Client: Here are my sequences. The target is a manganese-dependent transcriptional regulator of the DtxR family, from Eubacterium: MQKTESTENYLERILMLRQEKGNVRAIDVANALNFSKPSVSIAVKRLQEQGYLIVDDGHCLKLTPSGEAIAQKIYQRHCNLAALFMAVGVSEEQASTDACMIEHDISEETYQCLLNHYKSHFKG

The starting binder is a nanobody: QVKLQESGGGLVQPGGSLRLSCASSVPVEDALLIGWYRQAPGKQRELVAGILARGRINYADSVKGRFTISRDDAKNTVFLQMNSLTTEDTAVYYCNAFLLLDDNAAHYWGQGTQVTVSS

Structure prediction before any mutation:
Amino acid sequence: MQKTESTENYLERILMLRQEKGNVRAIDVANALNFSKPSVSIAVKRLQEQGYLIVDDGHCLKLTPSGEAIAQKIYQRHCNLAALFMAVGVSEEQASTDACMIEHDISEETYQCLLNHYKSHFKG
Amino acid sequence: QVKLQESGGGLVQPGGSLRLSCASSVPVEDALLIGWYRQAPGKQRELVAGILARGRINYADSVKGRFTISRDDAKNTVFLQMNSLTTEDTAVYYCNAFLLLDDNAAHYWGQGTQVTVSS
Repeated sequence: MQKTESTENYLERILMLRQEKGNVRAIDVANALNFSKPSVSIAVKRLQEQGYLIVDDGHCLKLTPSGEAIAQKIYQRHCNLAALFMAVGVSEEQASTDACMIEHDISEETYQCLLNHYKSHFKG
Repeated sequence: QVKLQESGGGLVQPGGSLRLSCASSVPVEDALLIGWYRQAPGKQRELVAGILARGRINYADSVKGRFTISRDDAKNTVFLQMNSLTTEDTAVYYCNAFLLLDDNAAHYWGQGTQVTVSS
């Protein structure tokens, strides 16, 4: 079983798709992550059991308050990492791609130290 | 609070030109990105042109050579000059700033201005 990284990846993607489309279904997640529908179905059931999302009568995925908190936290980490990369000269598109690649993989300590260094450098 | 106000949209014939403006309530030179996105009916929102923190300018391939982004830091305004317009440029154009405020980076959006290219 994947650690919390897999949970974060799904919840963040649901949040991002909601921002783009409003209503999010399992197929939207499968397409966005390039996963099979059965694999996403299994993950959605696990996330429901963990209390992170519900599936409404229209088969739309809705984040619970606890799922929302996790999604928002990792999405904010994503945005802050992208900002750090752009501040040192990376393009917006590449910064977002690179942030997605590492946001689940770096330790909280490393992330916080990077963020603090950036804020200190930005202020002078 | 961050406010972005677009202007300059409208109806134009193919081959025509428009100039969009975006007035910003925050210094445009402080943005990690400031620029223009567009969303055509039934399509995803896409970056059209942006000015990055170190001054690099990025254009979507579909508008290179036809569109020019610029900014006036003294007036806190960003411009998009759009030349040689085609019907494929029809969309709502949004001003966007990517800013680090209160230790959180986020995108801020204007309300959008409609650009329609038709005969």

Where does it sit?

Consultant: Mainly against the target's helical stretch from Q76 to V88, the loop from G89 to S91, and the helical residues Y118 and K119. The nanobody contributes L32 from CDR1, L52, R54 and R56 from CDR2, and F98, L100 and D103 to A105 from CDR3, numbered sequentially along the chain. All structures and binding outcomes here are computational predictions, and none has been measured.

Client: How does L32Y/F98P/L100P look for binding?

Consultant: Poor; predicted binding deteriorates sharply. Originally, binder L32 and F98 cover the target's A83 and M86, while L100 lies against its Y118. The variant has no reliable pose. The prolines may distort CDR3, or tyrosine may crowd the interface, but their effects can't be separated.

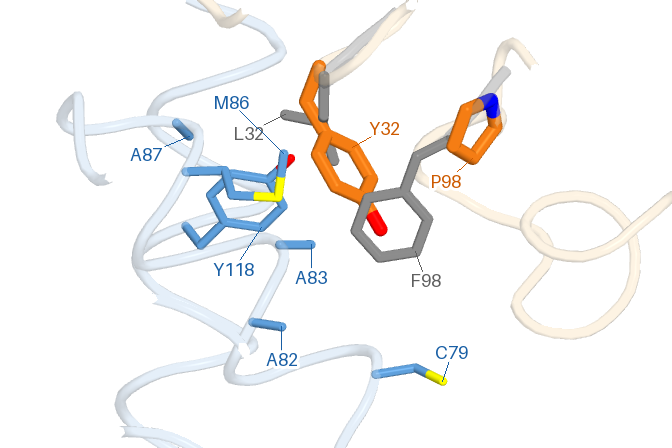
L32Y and F98P laid onto the earlier pose near target A83, M86 and A87, with old side chains gray, new ones orange and target residues blue. These views use one predicted model apiece and draw its polar contacts as dashes; a bond that most other predictions lack is treated as absent in the text.

Client: Is the L100F variant an improvement over the parent sequence?

Consultant: Yes, a predicted improvement. Leucine rests on the target's Y118, whereas phenylalanine also reaches A83, L115 and K123. The larger ring probably fills this mostly hydrophobic space better. Binder N104 also gains a hydrogen bond to target N80. L100F joins the parent sequence.

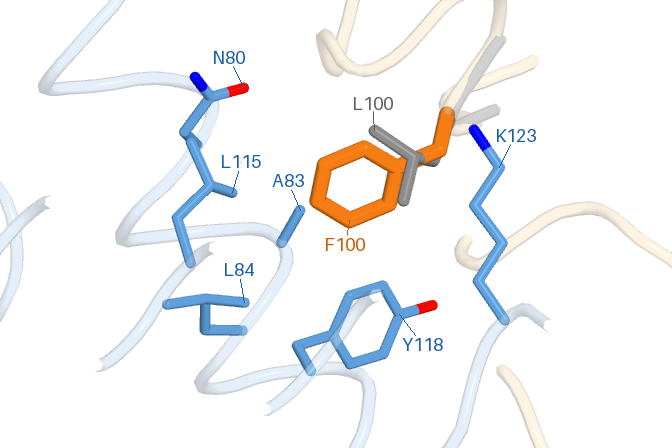
L100F among target A83, L115, Y118 and K123.

Client: In what direction, if any, would L33A/R54Y/N58K move binding?

Consultant: Downward, in the prediction. Binder R54 only grazes target A87, while tyrosine hydrogen-bonds to that residue's backbone and lies along A87 to G89. K58 turns a faint contact with target S91 into a salt bridge with E93, and position 33 stays marginal. The added contacts don't explain the decline, and none of these mutations is kept.

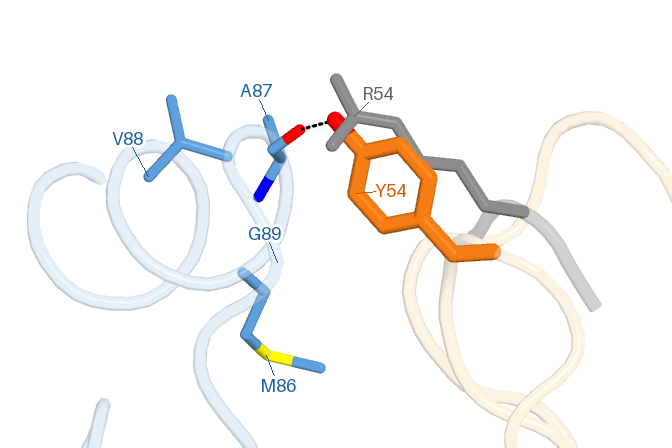
R54Y beside target A87, V88 and G89.

Client: Tell me if A105L compromises binding.

Consultant: Yes, predicted binding is severely compromised. The backbone of binder A105 hydrogen-bonds to target Q76 and N80, and with leucine no dependable pose emerges. A backbone held so close to the helix probably leaves little room for a bulky side chain.

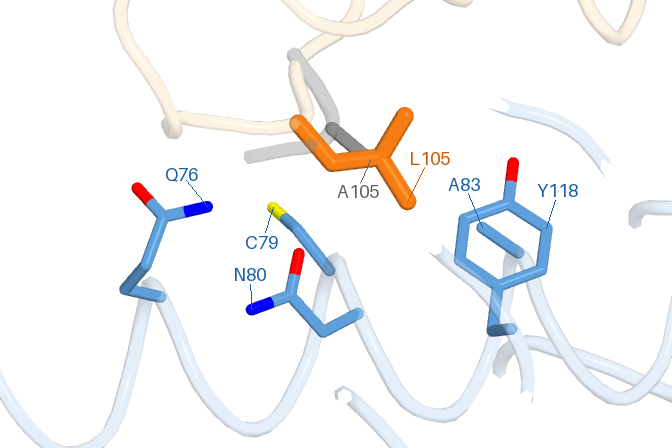
A105L near target Q76, C79 and N80.

Client: Determine whether N104K retains, exceeds or falls short of the parent sequence's binding.

Consultant: It is predicted to fall short. Lysine still leans on target Q76 but loses asparagine's hydrogen bond to N80. A short amide seems better matched to that polar partner than a long, charged chain.

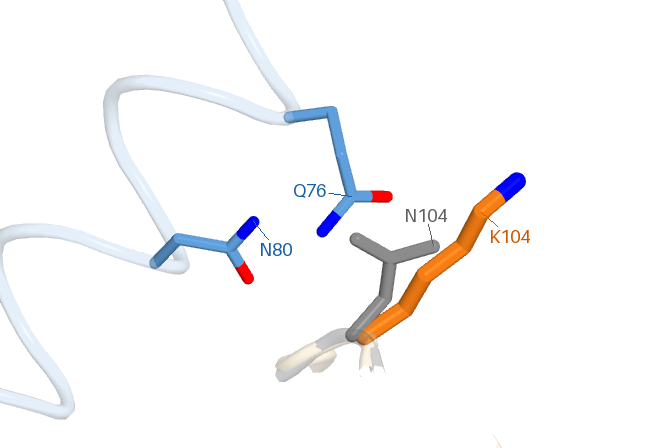
N104K with target Q76 and N80.

Client: How does L52D/R54Y/D102G look?

Consultant: Very promising: predicted binding improves greatly. Y54 replaces arginine's glancing contact, settling over target A87, V88 and G89 and hydrogen-bonding to the backbone at A87 and G89. Binder position 52 gives up its contact with target S91, and position 102 its faint one with K123.

The ring is a tempting explanation, but R54Y also appears in the weaker L33A/R54Y/N58K design, so the credit belongs to the combination. All three mutations enter the parent sequence, alongside L100F.

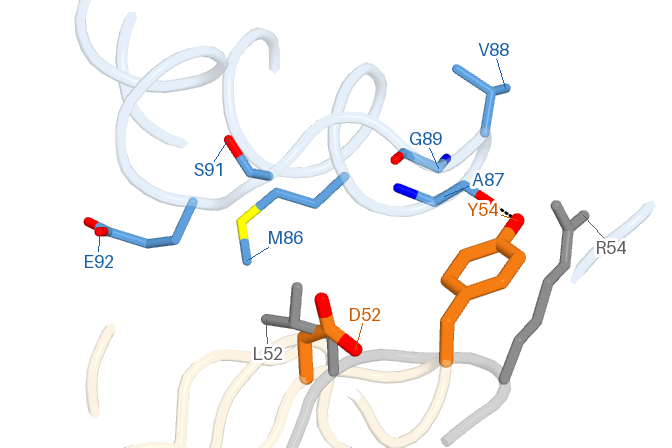
R54Y and L52D beside the target stretch from M86 to E92.

Client: Is D52S/N58K/L101V an improvement over that parent sequence?

Consultant: No, it's a predicted step backward. Binder positions 52 and 101 have no lasting target contact before or after, while K58 adds a salt bridge to target E93. The contacts don't account for the loss. Both designs with this bridge fare worse, perhaps because exposed charge pairs gain little in water, though other mutations accompany it each time.

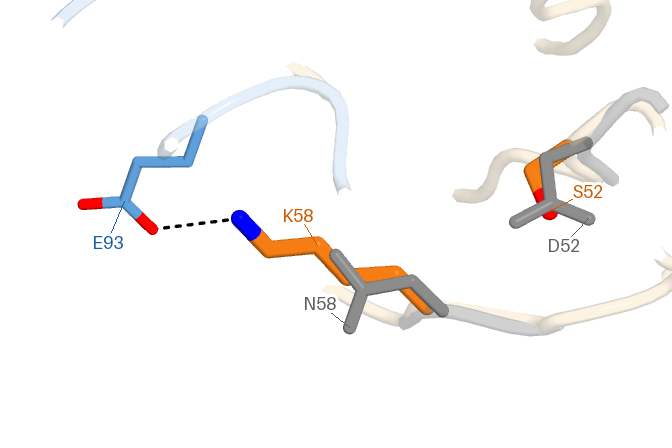
N58K and D52S, shown with target E93.

Client: Which way, if any, would F100Y/G102K/N104F move binding?

Consultant: The modelled direction is downward. Binder F100 nestles among target A83, L84, L115 and Y118, but tyrosine keeps only Y118, possibly because its hydroxyl is awkward to bury. F104 stays against target Q76 without the hydrogen bond to N80, and K102 finds no stable partner. Either loss could matter, and binder A105's added packing on target C79 and N80 evidently doesn't compensate.

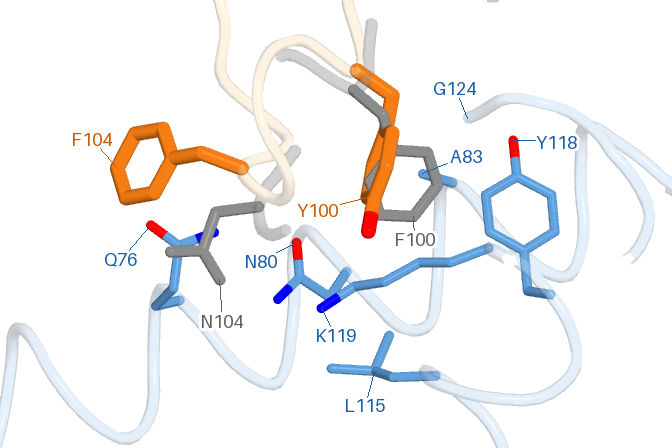
F100Y and N104F near target Q76, N80, L115 and Y118.

Client: Tell me if D103T compromises binding.

Consultant: No, predicted binding is intact. Aspartate forms a salt bridge with target K119, while threonine simply rests against that lysine. The charge pair therefore looks dispensable. With nothing gained, the parent sequence keeps D103.

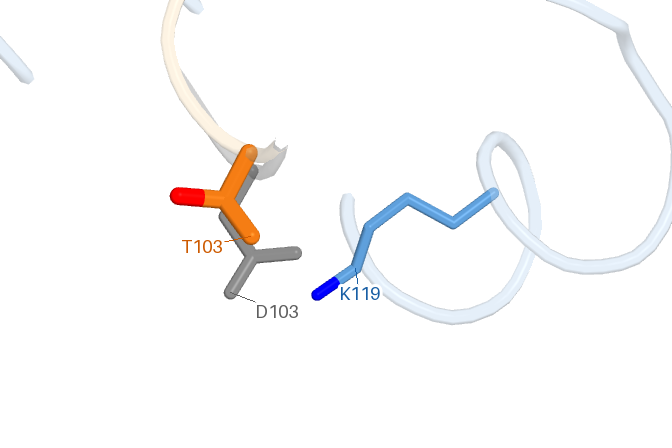
D103T next to target K119.

Client: Does L32P/Y54I/F98Y retain, exceed or fall short of the parent sequence's binding?

Consultant: It is expected to fall far short. P32 loses leucine's contact with target A87. I54 touches only target G89, without tyrosine's hydrogen bonds. Y98 keeps target A83 and M86 and trades packing on C79 for a hydrogen bond to its backbone.

Some contacts appear elsewhere, but binder framework residue R45 loses its hydrogen bond to the backbone of target Q19. Thinner coverage of A87 and V88 is a plausible cause, though no mutation is isolated.

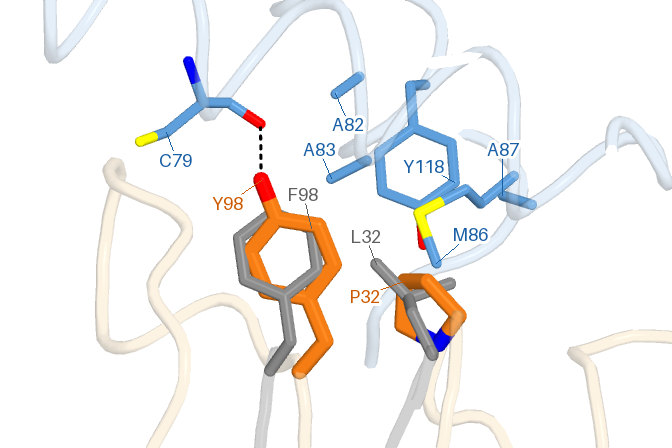
F98Y and L32P against target C79, A83, M86 and A87.

Client: How does F98L look for binding?

Consultant: Poor; predicted binding drops steeply. Phenylalanine spans target C79, A83 and M86, whereas leucine reaches only M86. Binder L32 also loses M86, and framework residues Q44 and R45 lose hydrogen bonds to target E20 and Q19, respectively. This suggests the ring helps seat the whole nanobody, which hydrophobicity alone can't do.

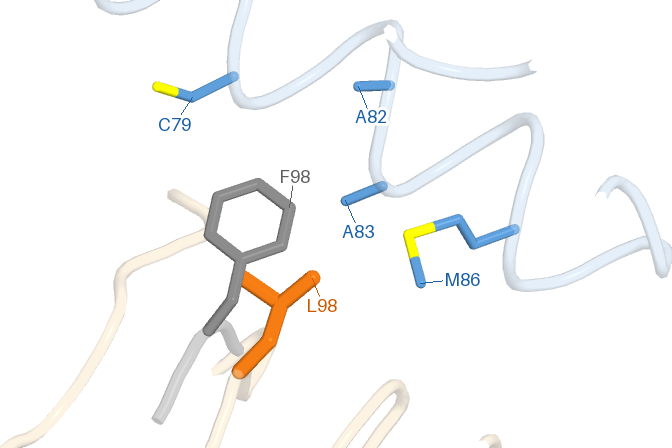
F98L near target C79, A83 and M86.

Client: Is R56Y an improvement over the parent sequence?

Consultant: No, it's predicted to be a step backward. Binder R56 hydrogen-bonds to the backbone of target G89, and tyrosine makes no persistent contact. Arginine's long, flexible side chain probably delivers a donor where the rigid ring cannot.

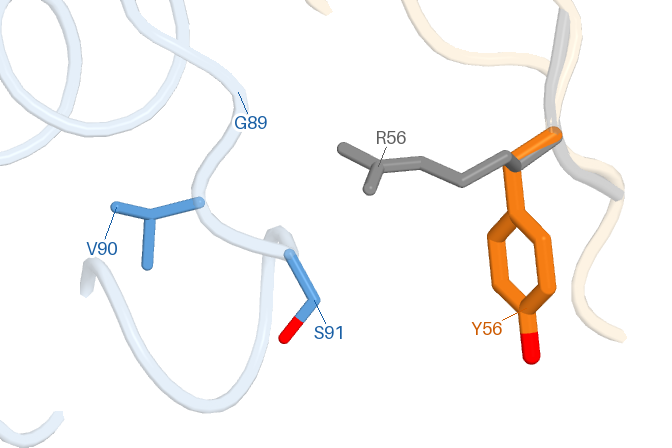
R56Y by target G89, V90 and S91.

Client: In what direction, if any, would L33Y/D103V/N104K move binding?

Consultant: Sharply downward, by the prediction. In the parent sequence, binder L33 touches target E92, D103 pairs with K119, and N104 hydrogen-bonds to N80. The variant can't be placed with confidence. N104K is unfavorable alone in an earlier parent sequence and may contribute, but the other mutations' shares are unknown.

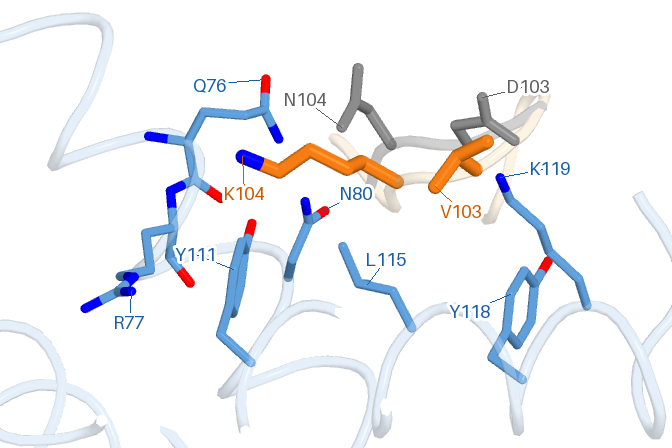
D103V and N104K laid onto the earlier pose near target Q76, N80 and K119.

Client: Tell me if Y54F compromises binding.

Consultant: No, modelled binding is about the same. Phenylalanine covers target A87, V88 and G89 as tyrosine does, but lacks the hydrogen bonds to their backbone. Ring packing thus seems to matter more than the hydroxyl. Y54 stays.

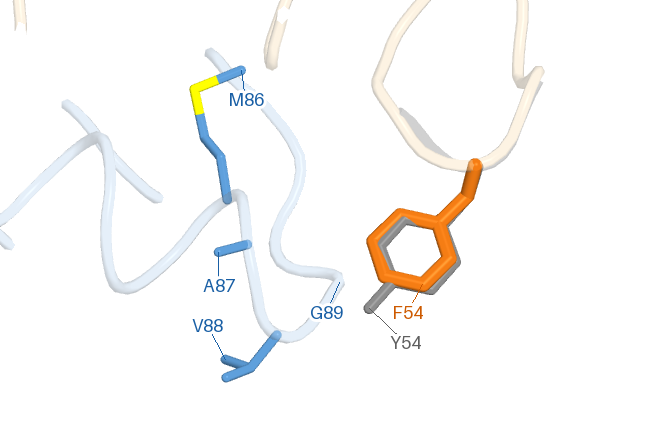
Y54F over target A87, V88 and G89.

Client: Determine whether L101I retains, exceeds or falls short of the parent sequence's binding.

Consultant: It is predicted to retain it. Neither side chain makes a sustained target contact, so exchanging similar hydrophobic residues here plausibly changes little. L101 stays.

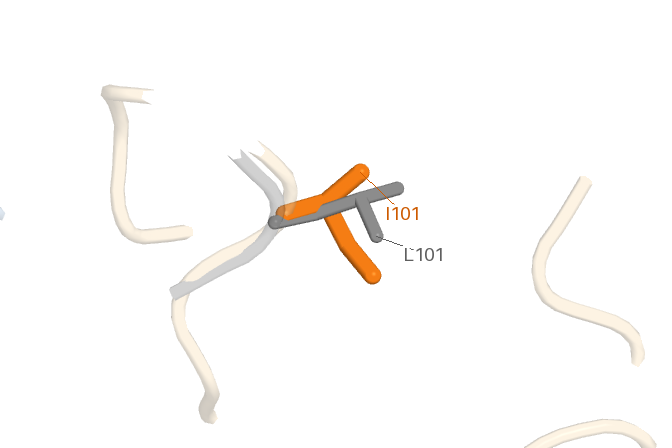
L101I, with no target residue close enough to be drawn.

Client: Which design comes out best overall?

Consultant: The one carrying L52D/R54Y/L100F/D102G: QVKLQESGGGLVQPGGSLRLSCASSVPVEDALLIGWYRQAPGKQRELVAGIDAYGRINYADSVKGRFTISRDDAKNTVFLQMNSLTTEDTAVYYCNAFLFLGDNAAHYWGQGTQVTVSS

Its predicted binding is far better than the starting nanobody's, although confidence in the modelled interface is only moderate.

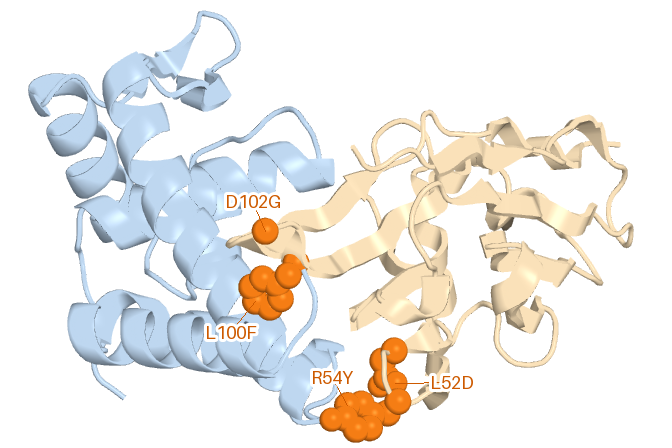
The whole final complex, with the target pale blue, the binder pale orange and side chains that differ from the start as orange spheres.

Client: What does this target want from a binder?

Consultant: The predictions favor aromatic rings on its hydrophobic surfaces. That means phenylalanine at binder position 98 over target C79, A83 and M86, and at 100 among A83, L84, L115 and Y118. Tyrosine or phenylalanine suits position 54 over target A87 to G89, with the gain seen alongside D52 and G102. Binder L32 completes the cover around target M86 and A87.

They also favor particular polar contacts: binder R56 to the target's G89 backbone, N104 to N80, and a small A105 whose backbone meets Q76 and N80. Framework residues Q39, Q44 and R45 add hydrogen bonds around target Q19 and E20. Binder positions 101 and 103 tolerate isoleucine and threonine, respectively.

The predictions disfavor leucine at 98 or 105, lysine at 104 and tyrosine at 56. Prolines at 32, 98 or 100 and tyrosine at 100 are suspect too, though seen only in combinations. Salt bridges to target E93 or K119 show no clear predicted benefit, so close packing and well-placed hydrogen bonds come first.